Designing an Antibody Fv Against an EfeO-Type Cupredoxin-Like Domain

The target is an EfeO-type cupredoxin-like domain-containing protein from Bacteroidota, and the sequence used may be one domain of it. The binder is an antibody Fv, a heavy-chain and a light-chain variable domain. Residues are numbered sequentially along each chain as shown.

Target sequence: MACTSQKDSNKETQEAVHTATTQKVVIENMQFNPGQVTLMPGDTVLFINKDIVAHNVTEENKAWASPNLPANQEFKIKVDTSFNYFCSLHPVMKGKVIVEN

Starting design: VH: DVQLQESGPSLVKPSQTLSLTCSVTGDSITRDLYSWIRKFPGNRLEYMGYVDPDGRTLYNPSLKSRISITRDTSKNQYYLDLNSVTTEDTATYYCANLNRDYWGQGTLVTVSA VL: DIVLTQSPATLSVTPGNSVSLSCRASQSVKNSLHWYQQKSHESPRLLIKFASERVSGIPSRFSGSGSGTDFTLSINSVETEDFGMYFCQQVQSDVLTFGGGTKLEIK

The predicted pose of the binder on its target:
Amino acid sequence: MACTSQKDSNKETQEAVHTATTQKVVIENMQFNPGQVTLMPGDTVLFINKDIVAHNVTEENKAWASPNLPANQEFKIKVDTSFNYFCSLHPVMKGKVIVEN
Amino acid sequence: DVQLQESGPSLVKPSQTLSLTCSVTGDSITRDLYSWIRKFPGNRLEYMGYVDPDGRTLYNPSLKSRISITRDTSKNQYYLDLNSVTTEDTATYYCANLNRDYWGQGTLVTVSA
Amino acid sequence: DIVLTQSPATLSVTPGNSVSLSCRASQSVKNSLHWYQQKSHESPRLLIKFASERVSGIPSRFSGSGSGTDFTLSINSVETEDFGMYFCQQVQSDVLTFGGGTKLEIK
Repeated sequence: MACTSQKDSNKETQEAVHTATTQKVVIENMQFNPGQVTLMPGDTVLFINKDIVAHNVTEENKAWASPNLPANQEFKIKVDTSFNYFCSLHPVMKGKVIVEN
Repeated sequence: DVQLQESGPSLVKPSQTLSLTCSVTGDSITRDLYSWIRKFPGNRLEYMGYVDPDGRTLYNPSLKSRISITRDTSKNQYYLDLNSVTTEDTATYYCANLNRDYWGQGTLVTVSA
Repeated sequence: DIVLTQSPATLSVTPGNSVSLSCRASQSVKNSLHWYQQKSHESPRLLIKFASERVSGIPSRFSGSGSGTDFTLSINSVETEDFGMYFCQQVQSDVLTFGGGTKLEIK
């Protein structure tokens, strides 16, 4: 009976260790690519601007924003909660981060 | 399969307004930046400005008091107006989507009395 | 404004030889520099993005290098279809600027 934990142990082993990852969002063609990423708490999103004009990453309620990012510049953010964002220089450009356990 | 084509007069008199149309097919002009660029005699290129998906514009400061870029999204066209032209505005004018490297064929506009 | 100075203004070359074209920026543009080709009676065509990233479909004889203020476009073993104008363009600033161009012509 002490081995009934194998199923739970395997599940806990698979679930208990999440090595933080970085997910890339490429800003190109006036879009965030991909427009939605799904992450776990403590993961990082890396934004890189591949357009010829500056863009930024602004939380939908403007609680925070990246600096303006000229071509080929990057912005990293460690995420713990879901949020929607947009480029405040080009508000039609929208994206979403979903954080799941 | 995206095409841009410039149209408008090939001859404009000094002090008049140079007006050009770019007709875009194969994609919506509301999905990217659309620009005007010109090439002078002697092969110098000048970036003139853009209109973005929100209809906002950015203009080269050297032209800021004379240039207007507008669009008609229902026709999928955007426009260049350059006021108070002189012979120094003689150039081949291109419309372009620079992010994706789509260019029109260019149209020569001569400013001459 | 960021001024881009290209040299030489004209470069005469026999097909099969290799060439290097220079672009110097008045201030750092990091790696935000593009290279265009314009053949006679054609529109410009993008060759290299971000100093060294060759555009899909551009022959491997074209390569870009440099960063900051000094940039080079190299054409290894020039072919007859390569003759024309070459322009650098900086995209560090939203007010984009072009270099004055280098004319590549047959010797």

The site on the target is made mostly of loops. It mixes greasy residues (M30, I52, V53, V92) with charged and polar ones (E28, N29, K50, D51, N72, Q73), and H90 and P91 sit in a loop at one side. In the starting model, the heavy chain covers N29, M30, the D51 to V53 stretch and the loop from L89 to V92. The light chain covers E28, K50, the I52 to A54 stretch and the loop from P70 to Q73. Every structure and every verdict below is computed, not measured: binding is judged from modelled complexes and how well their interfaces score. Each mutant is compared with the working design, which is the best design so far.

1. Is the predicted binding of the binder to the target lower or higher after light-chain D94->H, a change in CDR-L3?

Result: Lower, so the working design stays as it is. D94 packs against target V53 and its side chain hydrogen-bonds to the backbone of target A54. With histidine the model settles on no reliable placement, so the new contacts can't be read. A likely reason for the drop is the loss of the small acidic group that makes the hydrogen bond.

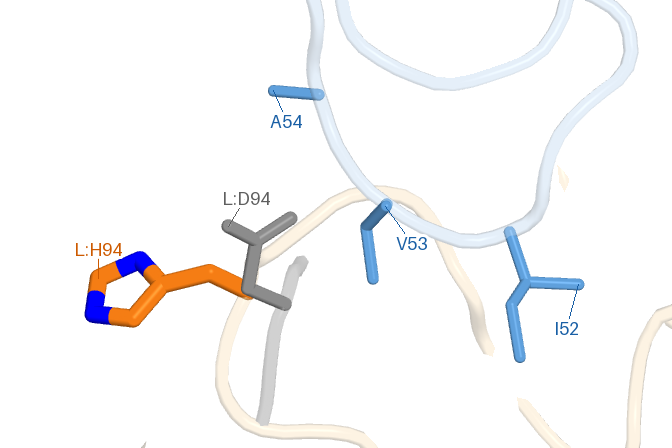
Light-chain D94->H with target I52, V53 and A54; the old side chain is gray, the new one orange and the target blue. In every panel, a dashed line is a polar contact in that particular model; the text goes by what most predictions agree on, which may be fewer bonds.

2. Is light-chain F50->E, in CDR-L2, predicted to be deleterious to binding of the target?

Result: Yes, severely so, and the change is dropped. F50 lies against target K50, A71 and N72, while the pose with glutamate is too uncertain to interpret. An acid might be expected to suit target K50, but light-chain E53 already forms a salt bridge with that lysine. The inference is that the flat, greasy ring matters more here than another negative charge.

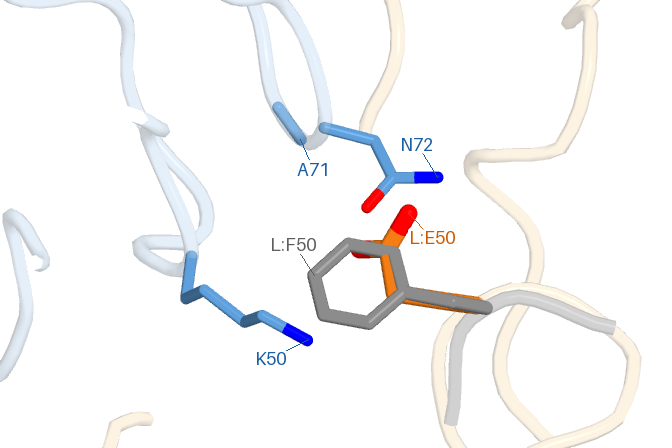
Light-chain F50->E beside target K50, A71 and N72.

3. Could you describe how the heavy-chain D54->M mutant, changed in CDR-H2, is predicted to fare against the target compared with the working design?

Result: It fares worse, and D54 is kept. The aspartate packs on target V92 and its side chain hydrogen-bonds to that residue's backbone. The methionine version gives no dependable pose. Methionine is greasy and uncharged, so it probably can't replace the aspartate's hydrogen bond.

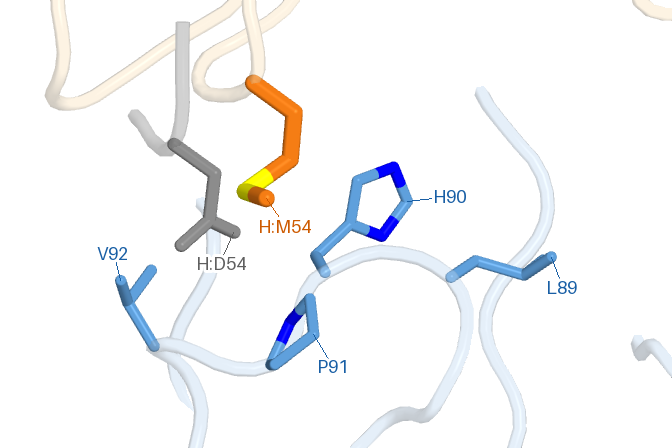
Heavy-chain D54->M near target L89, H90, P91 and V92.

4. I'm deciding whether to order the light-chain D94->Y mutant, which puts an aromatic residue in CDR-L3. Is it predicted to bind the target better or worse than the working design?

Result: Worse; predicted binding drops, and the working design is unchanged. The aspartate's contact with target V53 and its hydrogen bond to the backbone of target A54 are again at stake, and the model can't place the tyrosine with confidence. Tyrosine is much larger and has no acidic group like aspartate's, which may be why it does not substitute well.

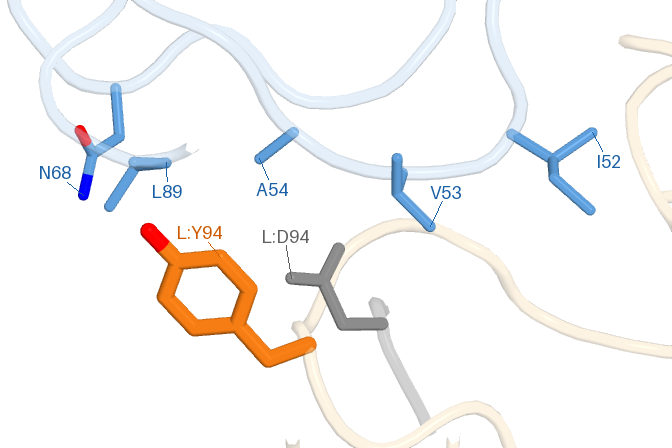
Light-chain D94->Y with target I52, V53, A54, N68 and L89.

5. Would light-chain D94->E, which keeps the negative charge in CDR-L3 but lengthens the side chain, be predicted to tighten or loosen the grip on the target?

Result: Loosen it, so D94 remains. No trustworthy pose emerges for the glutamate, and its contacts with target V53 and A54 can't be judged. Since the charge is the same, the extra length is the likely problem: the place beside target A54 seems to suit a short acid.

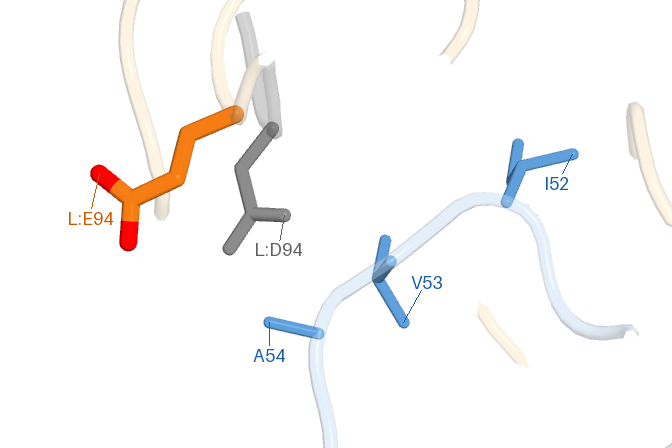
Light-chain D94->E with target I52, V53 and A54.

6. Relative to the working design, would heavy-chain R56->S, in CDR-H2, be expected to raise or lower binding to the target?

Result: Neither; predicted binding is about the same, and the change is not carried forward. R56 packs on target P91 and its side chain hydrogen-bonds to the backbone of target L89, whereas the serine holds no lasting contact. Elsewhere, heavy-chain D54 gains packing on target H90, while heavy-chain P53 loses target V92 and light-chain D94 loses target V53. The arginine's contacts seem to add little overall, despite its size and charge.

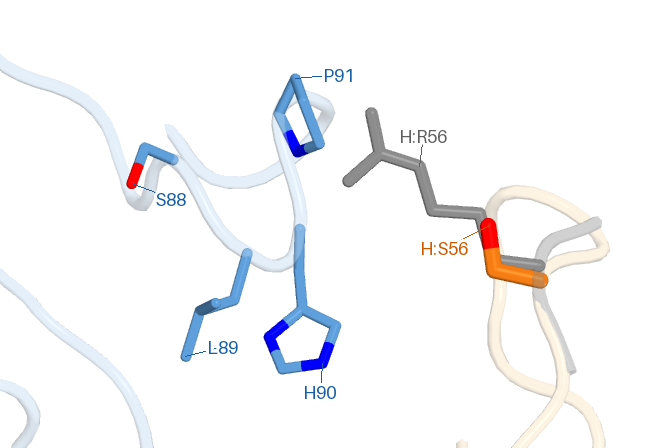
Heavy-chain R56->S near target S88, L89, H90 and P91.

7. Is the predicted binding to the target lower or higher after heavy-chain D52->S, also in CDR-H2?

Result: Lower, and D52 stays. The aspartate packs on target H90; the serine mutant has no pose firm enough to show what replaces that contact. Serine is small and neutral, so the loss of negative charge next to a histidine is a plausible cause.

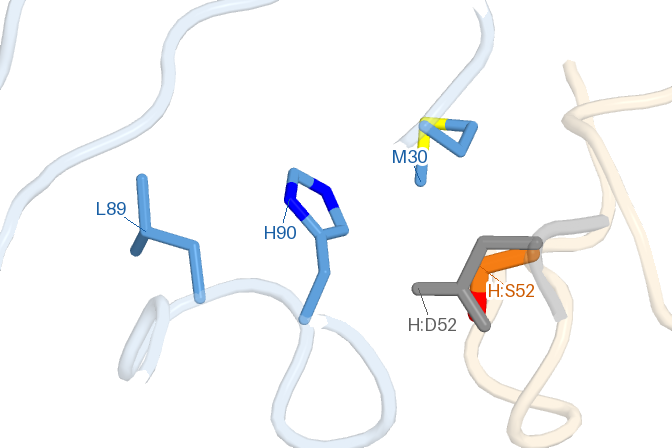
Heavy-chain D52->S, laid onto the earlier design's pose, near target M30, L89 and H90.

8. Is heavy-chain D54->W, which places a large aromatic residue in CDR-H2, predicted to be deleterious to binding of the target?

Result: Yes, strongly deleterious, so the working design keeps D54. The aspartate's packing on target V92 and its hydrogen bond to the V92 backbone have no readable successor, because the tryptophan's pose is unreliable. Tryptophan is both bulky and uncharged, and it probably neither fits the space nor does the acid's job.

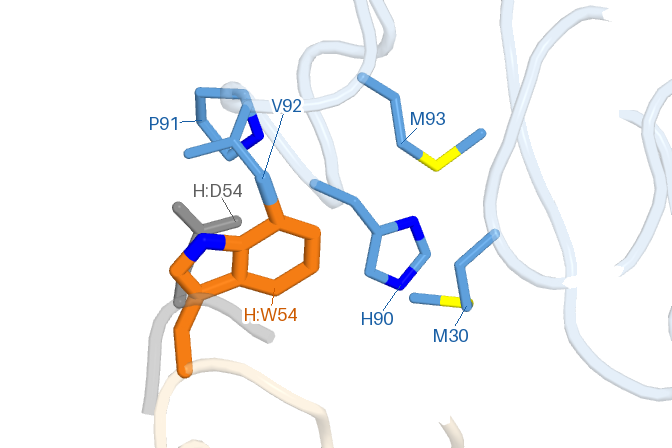
Heavy-chain D54->W near target M30, H90, P91, V92 and M93.

9. How is the light-chain Q92->W mutant, with its larger aromatic side chain in CDR-L3, predicted to fare against the target compared with the working design?

Result: It fares better, and W92 joins the working design. Q92 packs on target P70 alone; W92 packs on both P70 and Q73. The cost is the hydrogen bond between light-chain K30 and target Q73. The broad aromatic surface plausibly covers more of the target than glutamine can, and outweighs that loss.

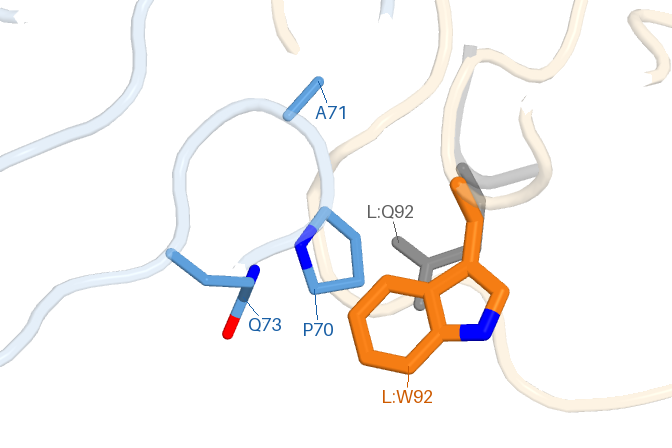
Light-chain Q92->W against target P70, A71 and Q73.

10. I'm deciding whether to order the light-chain D94->A mutant, which trims the CDR-L3 side chain to a single methyl group. Is it predicted to bind better or worse than the working design, which now carries W92?

Result: Worse; predicted binding falls, and D94 is retained. The aspartate still packs on target V53 and hydrogen-bonds to the backbone of target A54, and the alanine mutant yields no confident placement. Alanine has no polar group in its side chain, so it can't make that hydrogen bond.

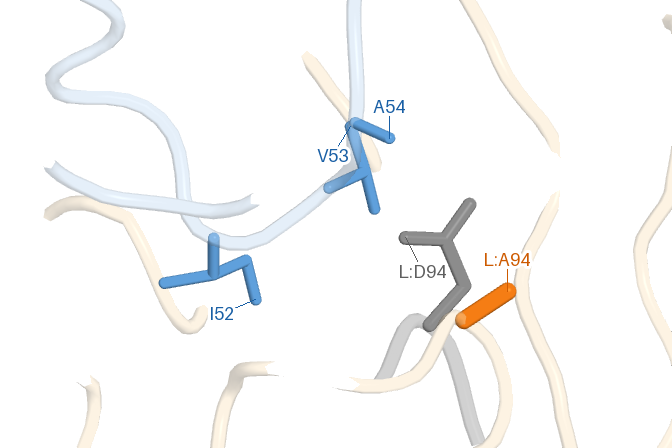
Light-chain D94->A with target I52, V53 and A54.

11. Would light-chain L96->G, which removes a whole side chain from CDR-L3, be predicted to tighten or loosen the grip on the target?

Result: Tighten it, and G96 is carried forward. L96 makes only marginal contact with target I52, and the glycine makes no steady contact at all. The gains appear on the heavy chain, where D54 now also packs on target H90 and R100 packs on target N29. Perhaps removing the bulk lets the chains settle differently, but the contacts don't show how.

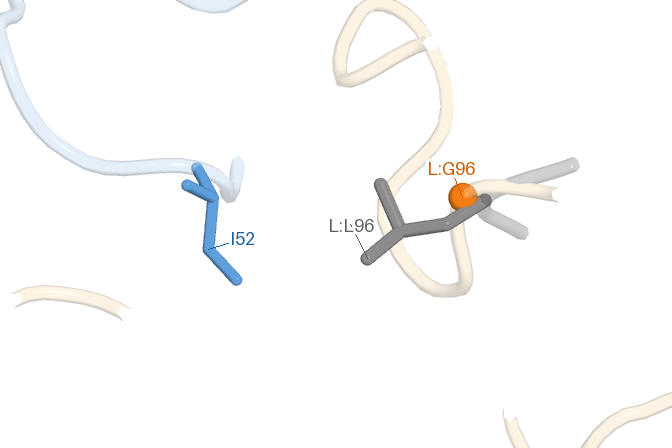
Light-chain L96->G near target I52.

12. Relative to the working design, would light-chain S32->A, in CDR-L1, be expected to raise or lower binding to the target?

Result: Raise it, most likely, and A32 enters the working design. This is a surprise on contacts alone: the serine's side chain hydrogen-bonds to the backbone of target A71, and the alanine has only a slight touch with the same residue. That hydrogen bond may have been worth little, but the listed contacts don't explain the gain.

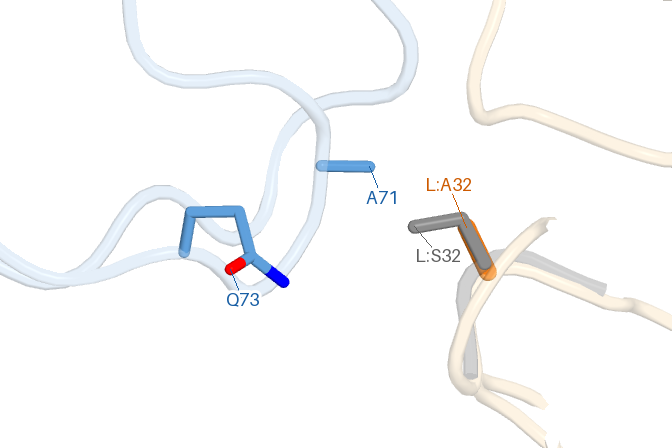
Light-chain S32->A near target A71 and Q73.

13. Is predicted binding to the target lower or higher after light-chain S93->W, in CDR-L3 between W92 and D94?

Result: Much lower, and S93 is kept. The serine has only a marginal contact with target I52, and the tryptophan gains no stable one. Meanwhile the neighbouring D94 loses its hydrogen bond to the backbone of target A54. The likely culprit is size: a bulky side chain here seems to disturb its neighbour without gripping the target itself.

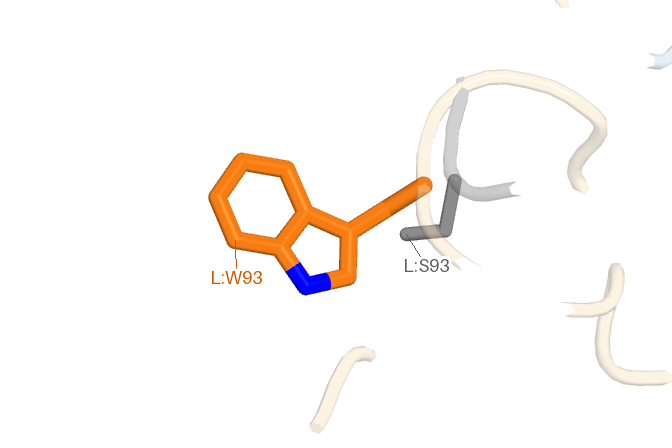
Light-chain S93->W, with no target residue close enough to be drawn.

14. Is heavy-chain R31->G, which removes a charged side chain from CDR-H1, predicted to be deleterious to binding of the target?

Result: No, it is neutral, and the working design keeps R31. Both arginine and glycine make only faint contact with target N29 and M30. With so little touching before or after, a flat result is what one would expect.

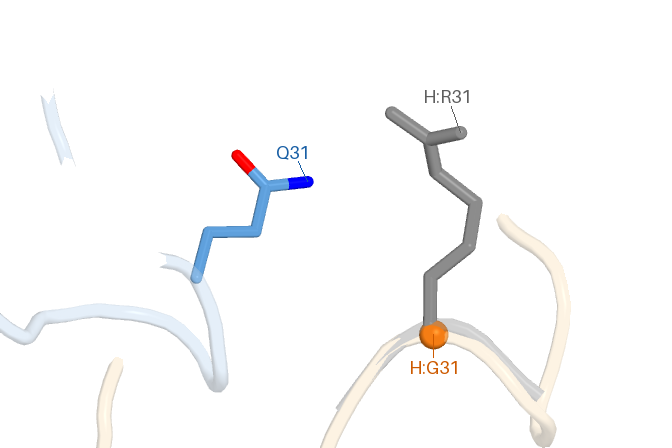
Heavy-chain R31->G, with target Q31 drawn.

15. How is the heavy-chain R56->M mutant, in CDR-H2, predicted to fare against the target compared with the working design?

Result: About equally, so R56 stays by default. The arginine's packing on target P91 and its hydrogen bond to the backbone of target L89 both disappear, and the methionine settles on nothing in their place. As with serine, losing these contacts costs little, which suggests that they contribute little to the predicted binding.

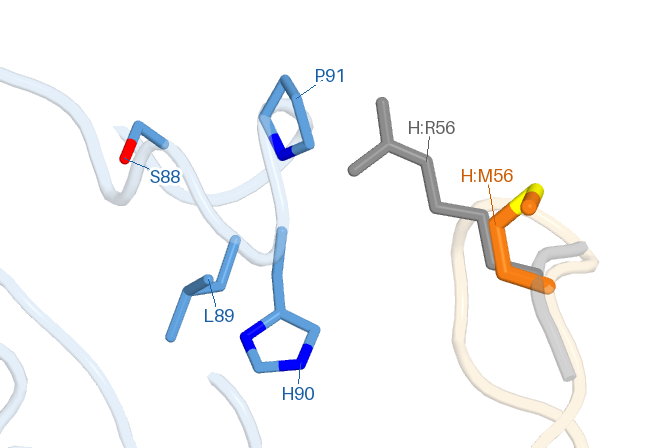
Heavy-chain R56->M near target S88, L89, H90 and P91.

16. I'm deciding whether to order light-chain F50->E again, this time in the working design with W92, G96 and A32. Is it predicted to bind better or worse than that design?

Result: Far worse, so F50 remains. The ring's contacts with target K50, A71 and N72 are the same as before, and once more the glutamate has no pose worth reading. The three accepted changes do not rescue it, consistent with a need for a greasy aromatic side chain here.

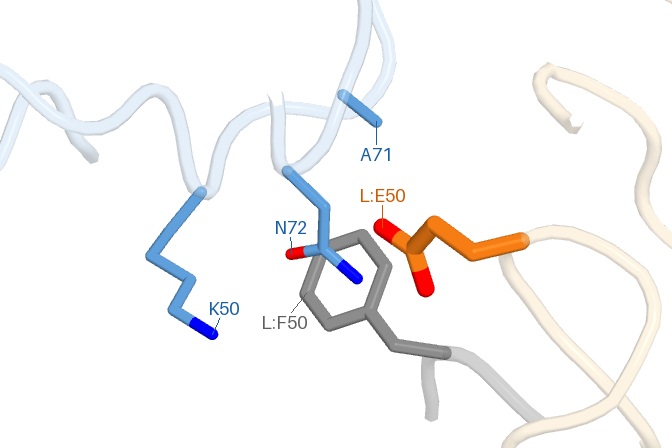
Light-chain F50->E, in the later working design, beside target K50, A71 and N72.

17. Would heavy-chain D52->T, in CDR-H2, be predicted to tighten or loosen the grip on the target?

Result: Loosen it, and D52 is kept. Here the model does place the new residue, and threonine packs on target H90 just as aspartate does. Contact alone is therefore not enough. Like serine, threonine is neutral, so the missing negative charge beside the histidine is again the likely reason.

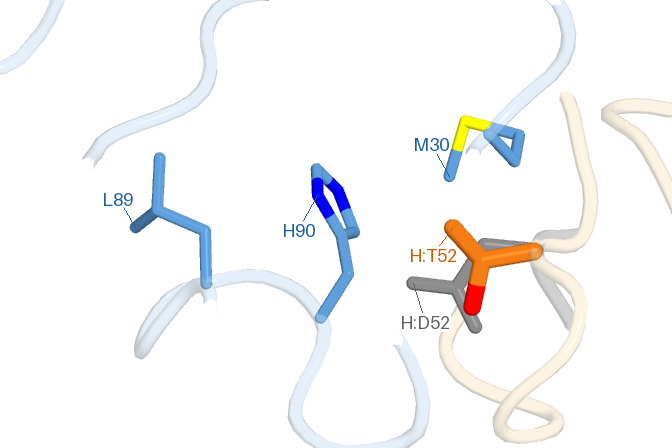
Heavy-chain D52->T near target M30, L89 and H90.

18. Relative to the working design, would heavy-chain P53->Q, in CDR-H2, be expected to raise or lower binding to the target?

Result: Lower it, most likely, so P53 stays. The glutamine looks richer in contacts: it keeps the proline's packing on target M30, adds packing on V92, and its side chain hydrogen-bonds to the backbone of M30. But the adjacent D54 loses its hydrogen bond to the backbone of target V92. That loss may outweigh the new contacts.

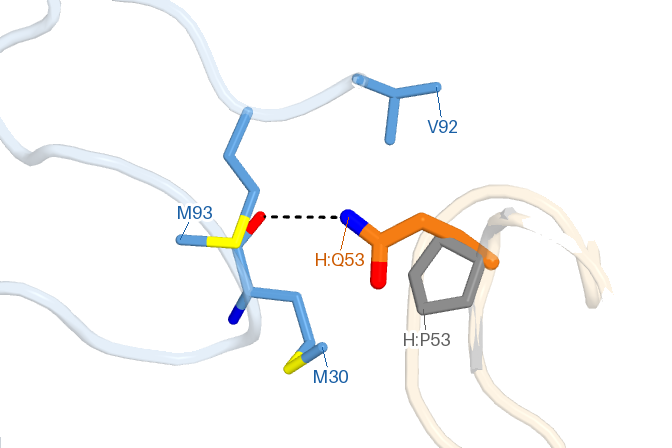
Heavy-chain P53->Q near target M30, V92 and M93.

The best design overall is therefore the one carrying three light-chain changes, Q92->W, L96->G and S32->A. It is predicted to bind far better than the starting design, with a confidently modelled interface, though whether it truly binds is unknown.

Final design: VH: DVQLQESGPSLVKPSQTLSLTCSVTGDSITRDLYSWIRKFPGNRLEYMGYVDPDGRTLYNPSLKSRISITRDTSKNQYYLDLNSVTTEDTATYYCANLNRDYWGQGTLVTVSA VL: DIVLTQSPATLSVTPGNSVSLSCRASQSVKNALHWYQQKSHESPRLLIKFASERVSGIPSRFSGSGSGTDFTLSINSVETEDFGMYFCQQVWSDVGTFGGGTKLEIK

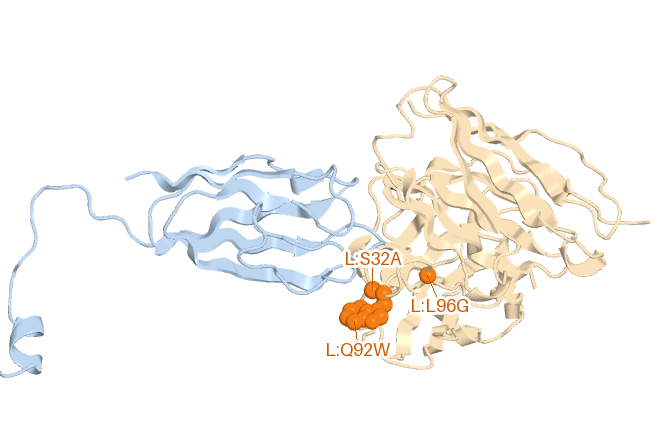
The whole final complex, with the target in pale blue, the binder in pale orange and the side chains that differ from the start as orange spheres.

What does this target want from a binder? On the light chain, the predictions favor a short acid at position 94, beside target V53 and A54: histidine, tyrosine, glutamate and alanine all score worse. They favor the aromatic F50 over target K50, A71 and N72, where glutamate fails badly in two different backgrounds. At position 92, a broad aromatic residue across target P70 and Q73 is preferred to glutamine. Small residues do well at 96 and 32, though the contacts give no firm reason, and a bulky tryptophan at 93 is best avoided.

On the heavy chain, the predictions favor keeping aspartate at both 52 and 54, facing target H90 and V92. Neutral replacements lose ground at each, and tryptophan at 54 loses most. P53 is better left alone than swapped for glutamine, even though glutamine adds contacts. Positions 56 and 31 look tolerant, since the changes tried there make little difference, so they are the natural places to vary for other reasons.

The broader lesson is to judge a change by what it does to its neighbours as well as by its own contacts. In these models, an added contact does not guarantee a gain, and a lost hydrogen bond does not always mean a loss.